# Tuning a nanobody against an Erysipelothrix Imm-5-like protein

The starting design was a 117-residue nanobody aimed at an Imm-5-like domain-containing protein from Erysipelothrix. All structures and outcomes here come from computational prediction, and real binding may differ.

Target sequence: MTDTELLESLLKEAPKHIVVMWAGDCLEHALTLCRYKDVHASASLKATRDWVEGTMATDEARKRALKAHERARELTKTEHVYLLRASGHAAGTTQVKAHGIQCADYALKAVQVGKRSKRSIERKWQLDTLSNYLDKKTS

Starting nanobody: QLQLVESGGGLVQAGGSLRLSCTASGSTFIMGWFRQGPGKEREFVASIFISNGVIYYVDSVKGRFTISRDNAKNTLYLQMNSLKSEDTAVYYCAALAADPDDSVLHWGKGTRVTVSS

Residues are numbered sequentially along each chain, without an antibody numbering scheme.

The nanobody sat across two largely helical stretches of the target. Its Phe34, Phe44, Leu96, Leu105 and Trp107 covered the target's N-terminal stretch, from Met1 to Leu10. Its Phe29, Phe49, Ser51 and Asn52 lined the helix carrying target Lys124, Leu127, Asp128, Ser131 and Asn132, while Ile30 and Tyr56 reached both stretches. The binder loop from Ala97 to Asp102 used its backbone to hydrogen-bond with target Ser120 and Lys124. This design was the first lead.

## 1. Asn52His

Binder Asn52, which hydrogen-bonded to target Ser131 and Asn132, became histidine. As I read the prediction, Asn52His was a loss for binding, and it was dropped.

The histidine bonded to target Ser131 and Asp128 but let go of Asn132, and binder Ser51 lost its own bond to Asp128. The larger ring seems to have disturbed a polar network that suited asparagine.

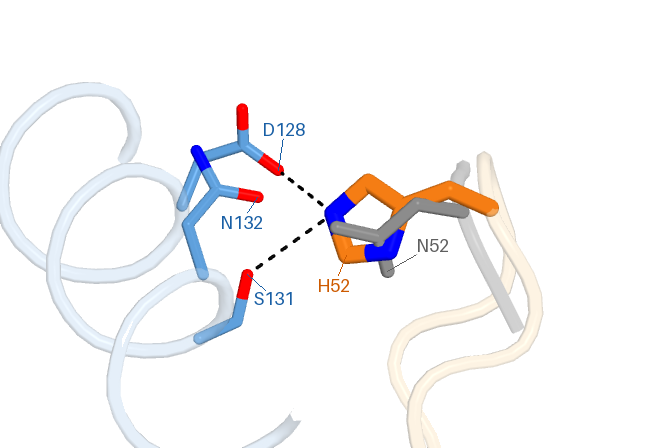
Asn52His beside target Asp128, Ser131 and Asn132, with the old side chain gray, the new one orange and target residues blue. Only one of the repeated predictions is pictured each time, with dashes for its possible hydrogen bonds; the discussion ignores those that don't recur across predictions.

## 2. Phe49Tyr

This mutation added a hydroxyl to binder Phe49, which rested against target Leu127 and Ser131. Predicted binding deteriorated versus the current lead, so phenylalanine stayed.

Tyrosine kept those contacts and also reached target Asp128, which again lost its bond to binder Ser51. The hydroxyl may have crowded that neighboring interaction.

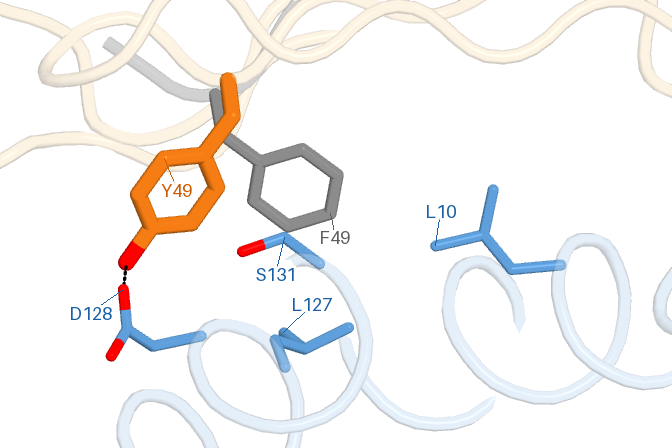
Phe49Tyr with target Leu10, Leu127, Asp128 and Ser131.

## 3. Ile30Val

Binder Ile30, spanning target Leu6 and Leu127, was shortened to valine. Relative to the current lead, Ile30Val was predicted to bind about the same, and it was not kept.

Valine reached only Leu6. The missing contact probably mattered little because binder Phe29 and Phe49 still covered target Leu127.

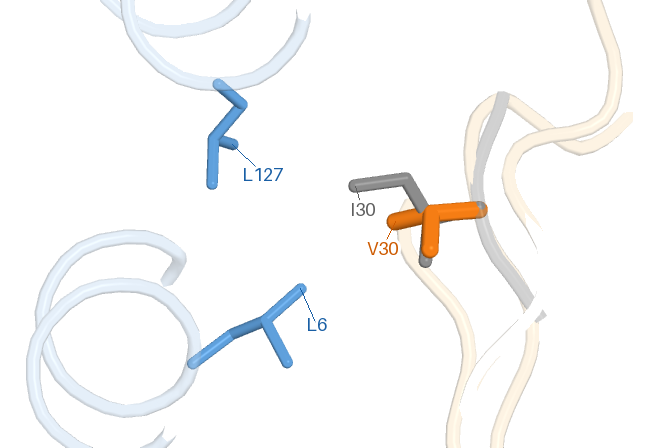
Ile30Val with target Leu6 and Leu127.

## 4. Ser51Arg

Arginine replaced binder Ser51, the hydrogen-bond partner of target Asp128. This variant's modelled binding was stronger than that of the current lead, and it became the new lead.

Arg51 lay against Asp128, formed a salt bridge with it and hydrogen-bonded to target Asn132. Pairing a long, positive side chain with that acidic site apparently outweighed the contacts lost between binder Val54 and target Ser131, and between binder Tyr56 and target Leu10.

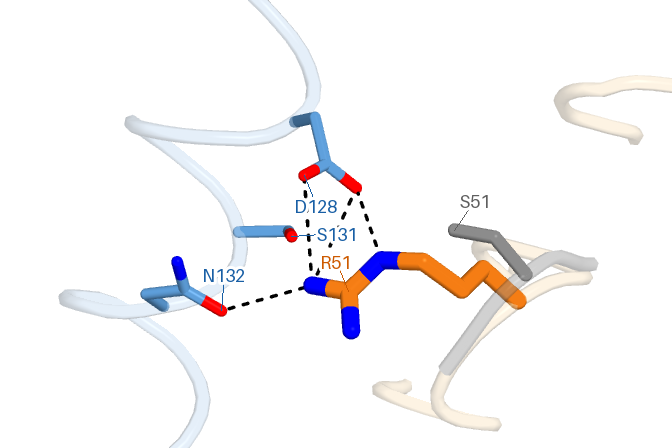
Ser51Arg with target Asp128, Ser131 and Asn132.

## 5. Pro100Asn

Binder Pro100, whose backbone hydrogen-bonded to target Ser120, was changed to asparagine. I read Pro100Asn as a non-event for predicted binding, and proline remained.

Asparagine preserved the bond and added contact with target Ile121. A backbone interaction can survive a change of side chain, which may explain the tolerance.

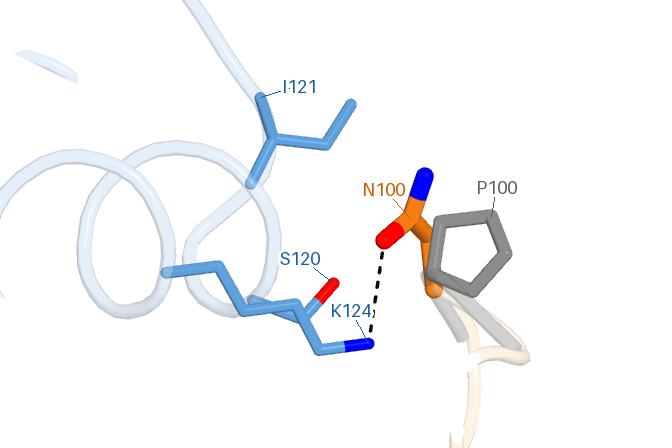
Pro100Asn with target Ser120, Ile121 and Lys124.

## 6. Leu96Ile

Binder Leu96, lying against target Asp3 and Leu6, was swapped for its isomer isoleucine. Computed binding improved over the current lead, so Leu96Ile was carried forward with Ser51Arg.

Ile96 itself only grazed target Asp3, Leu6, Lys124 and Leu127. The gains appeared elsewhere: binder Arg42 met target Met1, binder Trp107 hydrogen-bonded to the Met1 backbone, and binder Ser103 bonded to target Asp3. Moving the side chain's branch point may have let the target's N-terminus settle more closely against the nanobody.

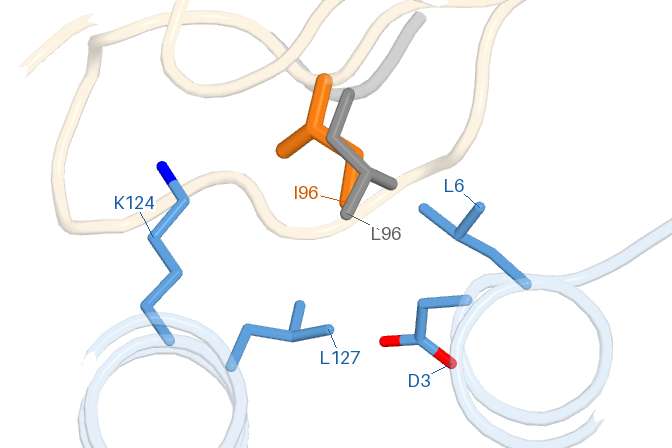
Leu96Ile with target Asp3, Leu6, Lys124 and Leu127.

## 7. Asn52Ser

Binder Asn52, still bonded to target Ser131 and Asn132, became serine. Relative to the current lead, Asn52Ser was expected to bind far worse, and it was discarded.

Serine made neither bond and only brushed Ser131. Binder Arg51 also lost its packing against target Asp128 and its bond to Asn132. Elsewhere, binder Arg42 left target Met1, though Val54 regained target Ser131. With both histidine and serine falling short, asparagine's particular reach and geometry appear to organize this patch.

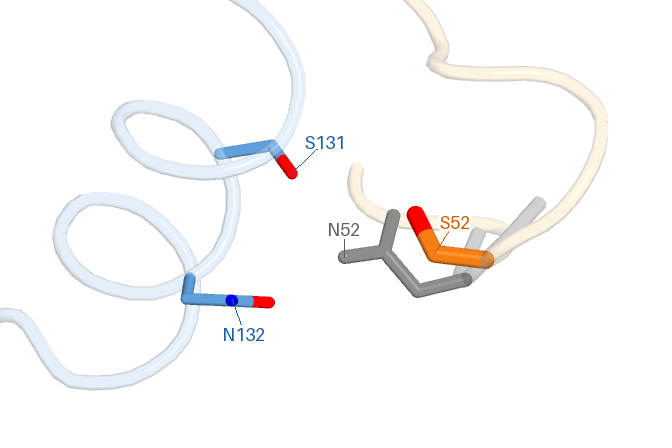
Asn52Ser with target Ser131 and Asn132.

## 8. Leu105Phe

Phenylalanine replaced binder Leu105, which nestled against target Met1, Thr2 and Leu6. The variant's predicted binding was much weaker than the current lead's, so leucine stayed.

Phe105 touched target Thr2, Asp3 and Leu6 and made a backbone hydrogen bond to Thr2, but it left Met1. Binder Ser103 lost its bond to target Asp3, and binder Tyr56 its bond to the backbone of target Ala14. The ring was probably too bulky to fit without shifting the interface.

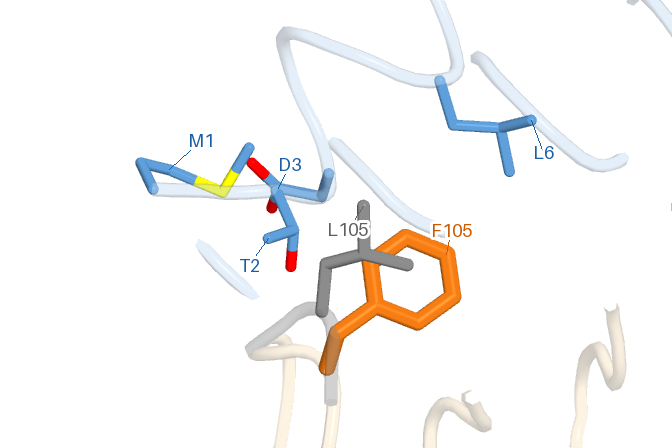
Leu105Phe with target Met1, Thr2, Asp3 and Leu6.

## 9. Tyr56Glu

Binder Tyr56 touched target Glu13 and Leu134 and hydrogen-bonded to the backbones of Glu13 and Ala14. Here it became glutamate. To my eye, the prediction showed a heavy loss for binding, and the lead was unchanged.

No reliable bound arrangement emerged, so there were no new contacts to inspect. Repulsion is a plausible cause, since the new negative charge would lie near target Glu13, already close to binder Asp59.

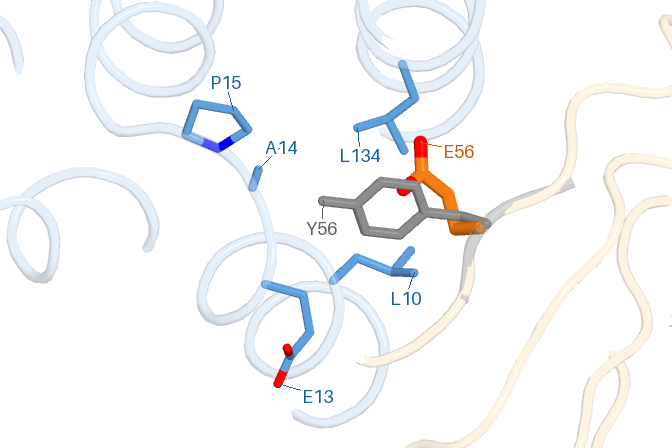
Tyr56Glu laid onto the earlier design's pose, with target Leu10, Glu13, Ala14, Pro15 and Leu134.

## 10. Tyr56Gln

The same binder tyrosine, in contact with target Glu13, Ala14 and Leu134, was next changed to glutamine. Modelled binding improved over the current lead, and Tyr56Gln joined Ser51Arg and Leu96Ile.

Gln56 gave up the backbone bonds and settled against target Leu10 and Leu134. Binder Phe44 gained contact with target Glu13, while Arg51 kept its salt bridge to target Asp128 but lost its packing there. Glutamine is nearly glutamate's shape, which points to charge as the problem in trial 9. The contacts do not clearly explain its advantage over tyrosine.

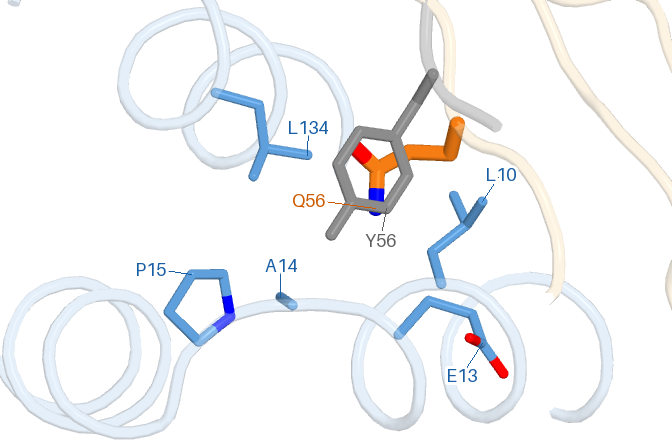
Tyr56Gln with target Leu10, Glu13, Ala14, Pro15 and Leu134.

## 11. Ile96Glu

Binder Ile96, in light contact with target Asp3, Leu6, Lys124 and Leu127, became glutamate. Against the current lead, Ile96Glu was predicted to bind far worse, and it was rejected.

The variant could not be placed on the target with confidence. Although Lys124 offered a positive partner, burying a carboxylate near the leucines and Asp3 was probably too costly. A position with little direct contact can still be particular about chemistry.

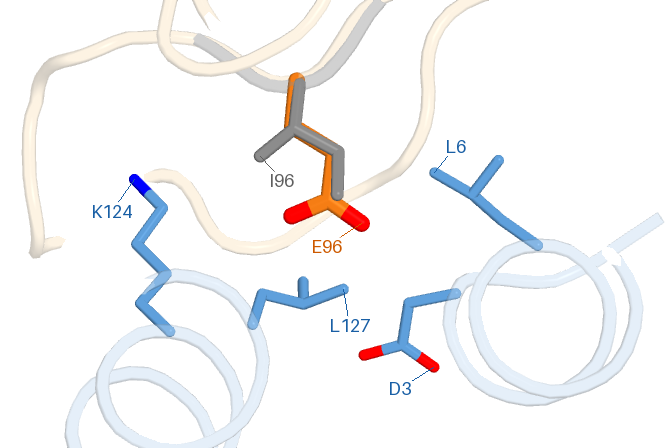
Ile96Glu laid onto the earlier design's pose, with target Asp3, Leu6, Lys124 and Leu127.

## 12. Ser103Gln

Glutamine replaced binder Ser103, which hydrogen-bonded to target Asp3 and touched Ser120. This variant's computed binding was weaker than that of the current lead, so serine was retained.

Gln103 lay against target Arg119 and Ser120 without bonding to Asp3. Serine's short hydroxyl side chain seems better placed to meet that carboxylate.

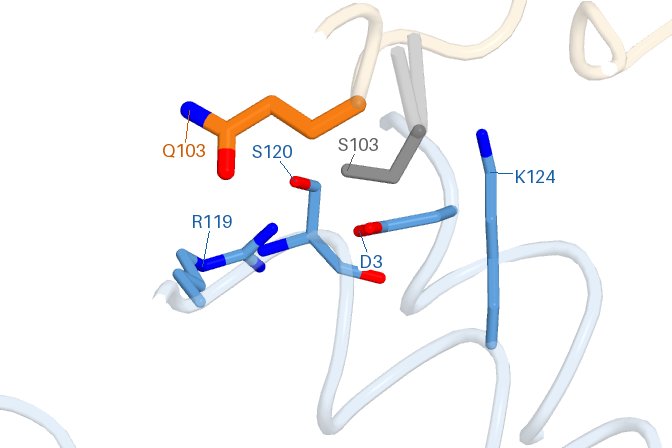
Ser103Gln with target Asp3, Arg119, Ser120 and Lys124.

## 13. Asp101Ser

Binder Asp101, which formed a salt bridge with target Lys118, became serine. As I see it, Asp101Ser made little difference to predicted binding, and it was not adopted.

The salt bridge disappeared, and the Ser101 backbone bonded to target Ser120. That bond may have compensated, or a charge pair with a loop lysine may have been worth little to begin with.

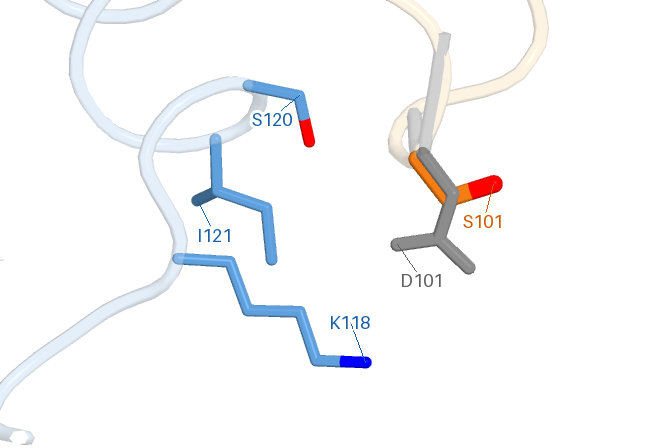
Asp101Ser with target Lys118, Ser120 and Ile121.

## 14. Asp99Ala

Binder Asp99, bonded through its backbone to target Lys124, was trimmed to alanine. Predicted binding held steady versus the current lead, which stayed in place.

Alanine kept that bond, although binder Pro100 lost its own to target Ser120. As in trial 5, the backbone appeared to matter more than the side chain.

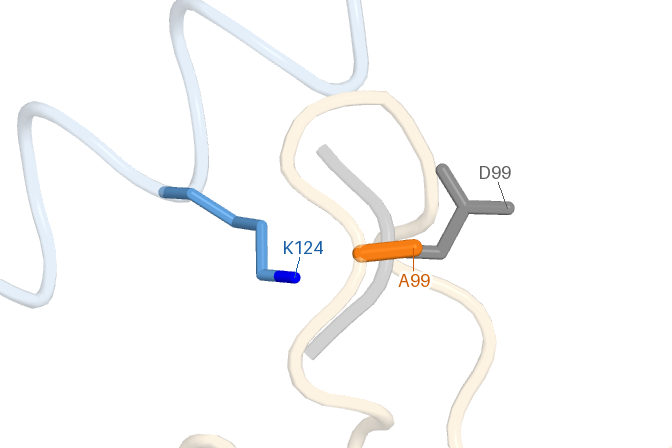
Asp99Ala with target Lys124.

## 15. Phe49Asn

Binder Phe49, by now touching target Leu10, Leu127 and Ser131, was changed to asparagine. Compared with the current lead, Phe49Asn was expected to bind much more weakly, and it was set aside.

The prediction gave no dependable complex. A small polar amide probably could not replace a ring that bridged leucines from both target stretches. Together with the tyrosine result, this suggests a need for a large, fully nonpolar side chain.

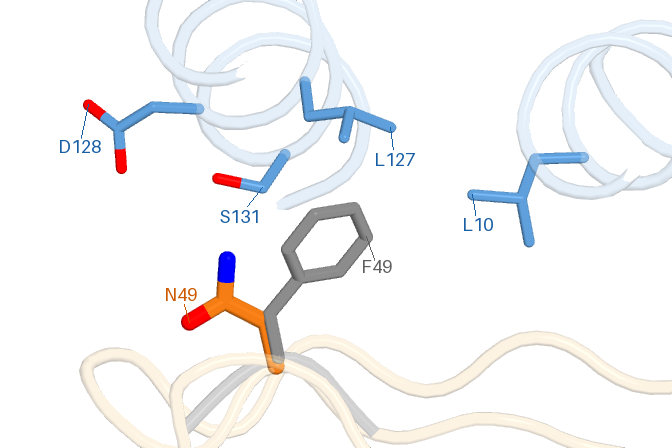
Phe49Asn laid onto the earlier design's pose, with target Leu10, Leu127, Asp128 and Ser131.

## 16. Leu105Trp

Tryptophan replaced binder Leu105, still resting against target Met1, Thr2 and Leu6. This variant's modelled binding was far weaker than the current lead's, and leucine was kept.

Its position on the target was too uncertain to assign contacts. Since phenylalanine also fared badly here, the site likely lacks room for an aromatic ring.

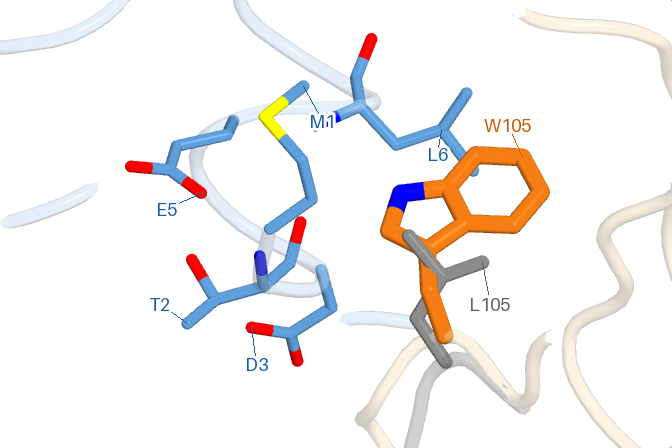
Leu105Trp laid onto the earlier design's pose, with target Met1, Thr2, Asp3, Glu5 and Leu6.

## The resulting design

The best design overall was Ser51Arg/Tyr56Gln/Leu96Ile. It was predicted to bind far better than the starting nanobody, with a confidently modelled interface.

Final nanobody: QLQLVESGGGLVQAGGSLRLSCTASGSTFIMGWFRQGPGKEREFVASIFIRNGVIQYVDSVKGRFTISRDNAKNTLYLQMNSLKSEDTAVYYCAAIAADPDDSVLHWGKGTRVTVSS

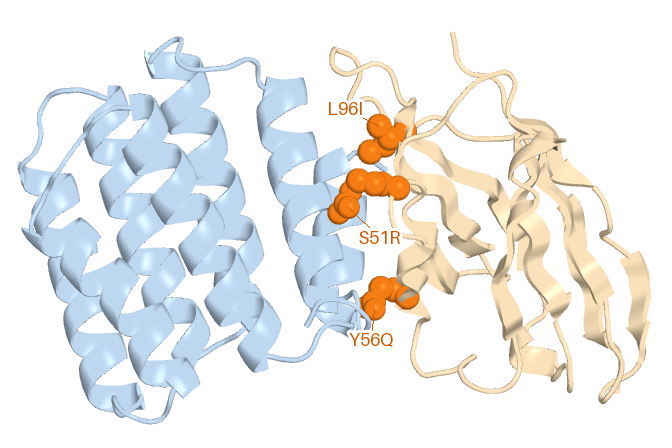
The whole final complex, with the target pale blue, the binder pale orange and the Ser51Arg/Tyr56Gln/Leu96Ile side chains as orange spheres.

## What this target wants

The predictions favor a closely fitted hydrophobic center over target Met1, Leu6, Leu10 and Leu127. On the binder, that means phenylalanine at 49, isoleucine at 96 and leucine at 105. Binder Phe29, Phe34, Phe44 and Trp107 also line the interface, though they were never varied.

Around that center, the predictions favor polar binder residues of particular lengths: arginine at 51 for target Asp128 and Asn132, asparagine at 52 for Ser131, neutral glutamine at 56 beside Leu10 and Leu134, and serine at 103 for Asp3. Binder positions 99 to 101, in a loop that engages mainly through its backbone, each tolerated the substitution tried, as did position 30.

The changes to avoid in the binder, going by these predictions, are negative charge at 56 or 96, aromatic bulk at 105, added polarity at 49, a longer side chain at 103, and a larger or smaller replacement for Asn52.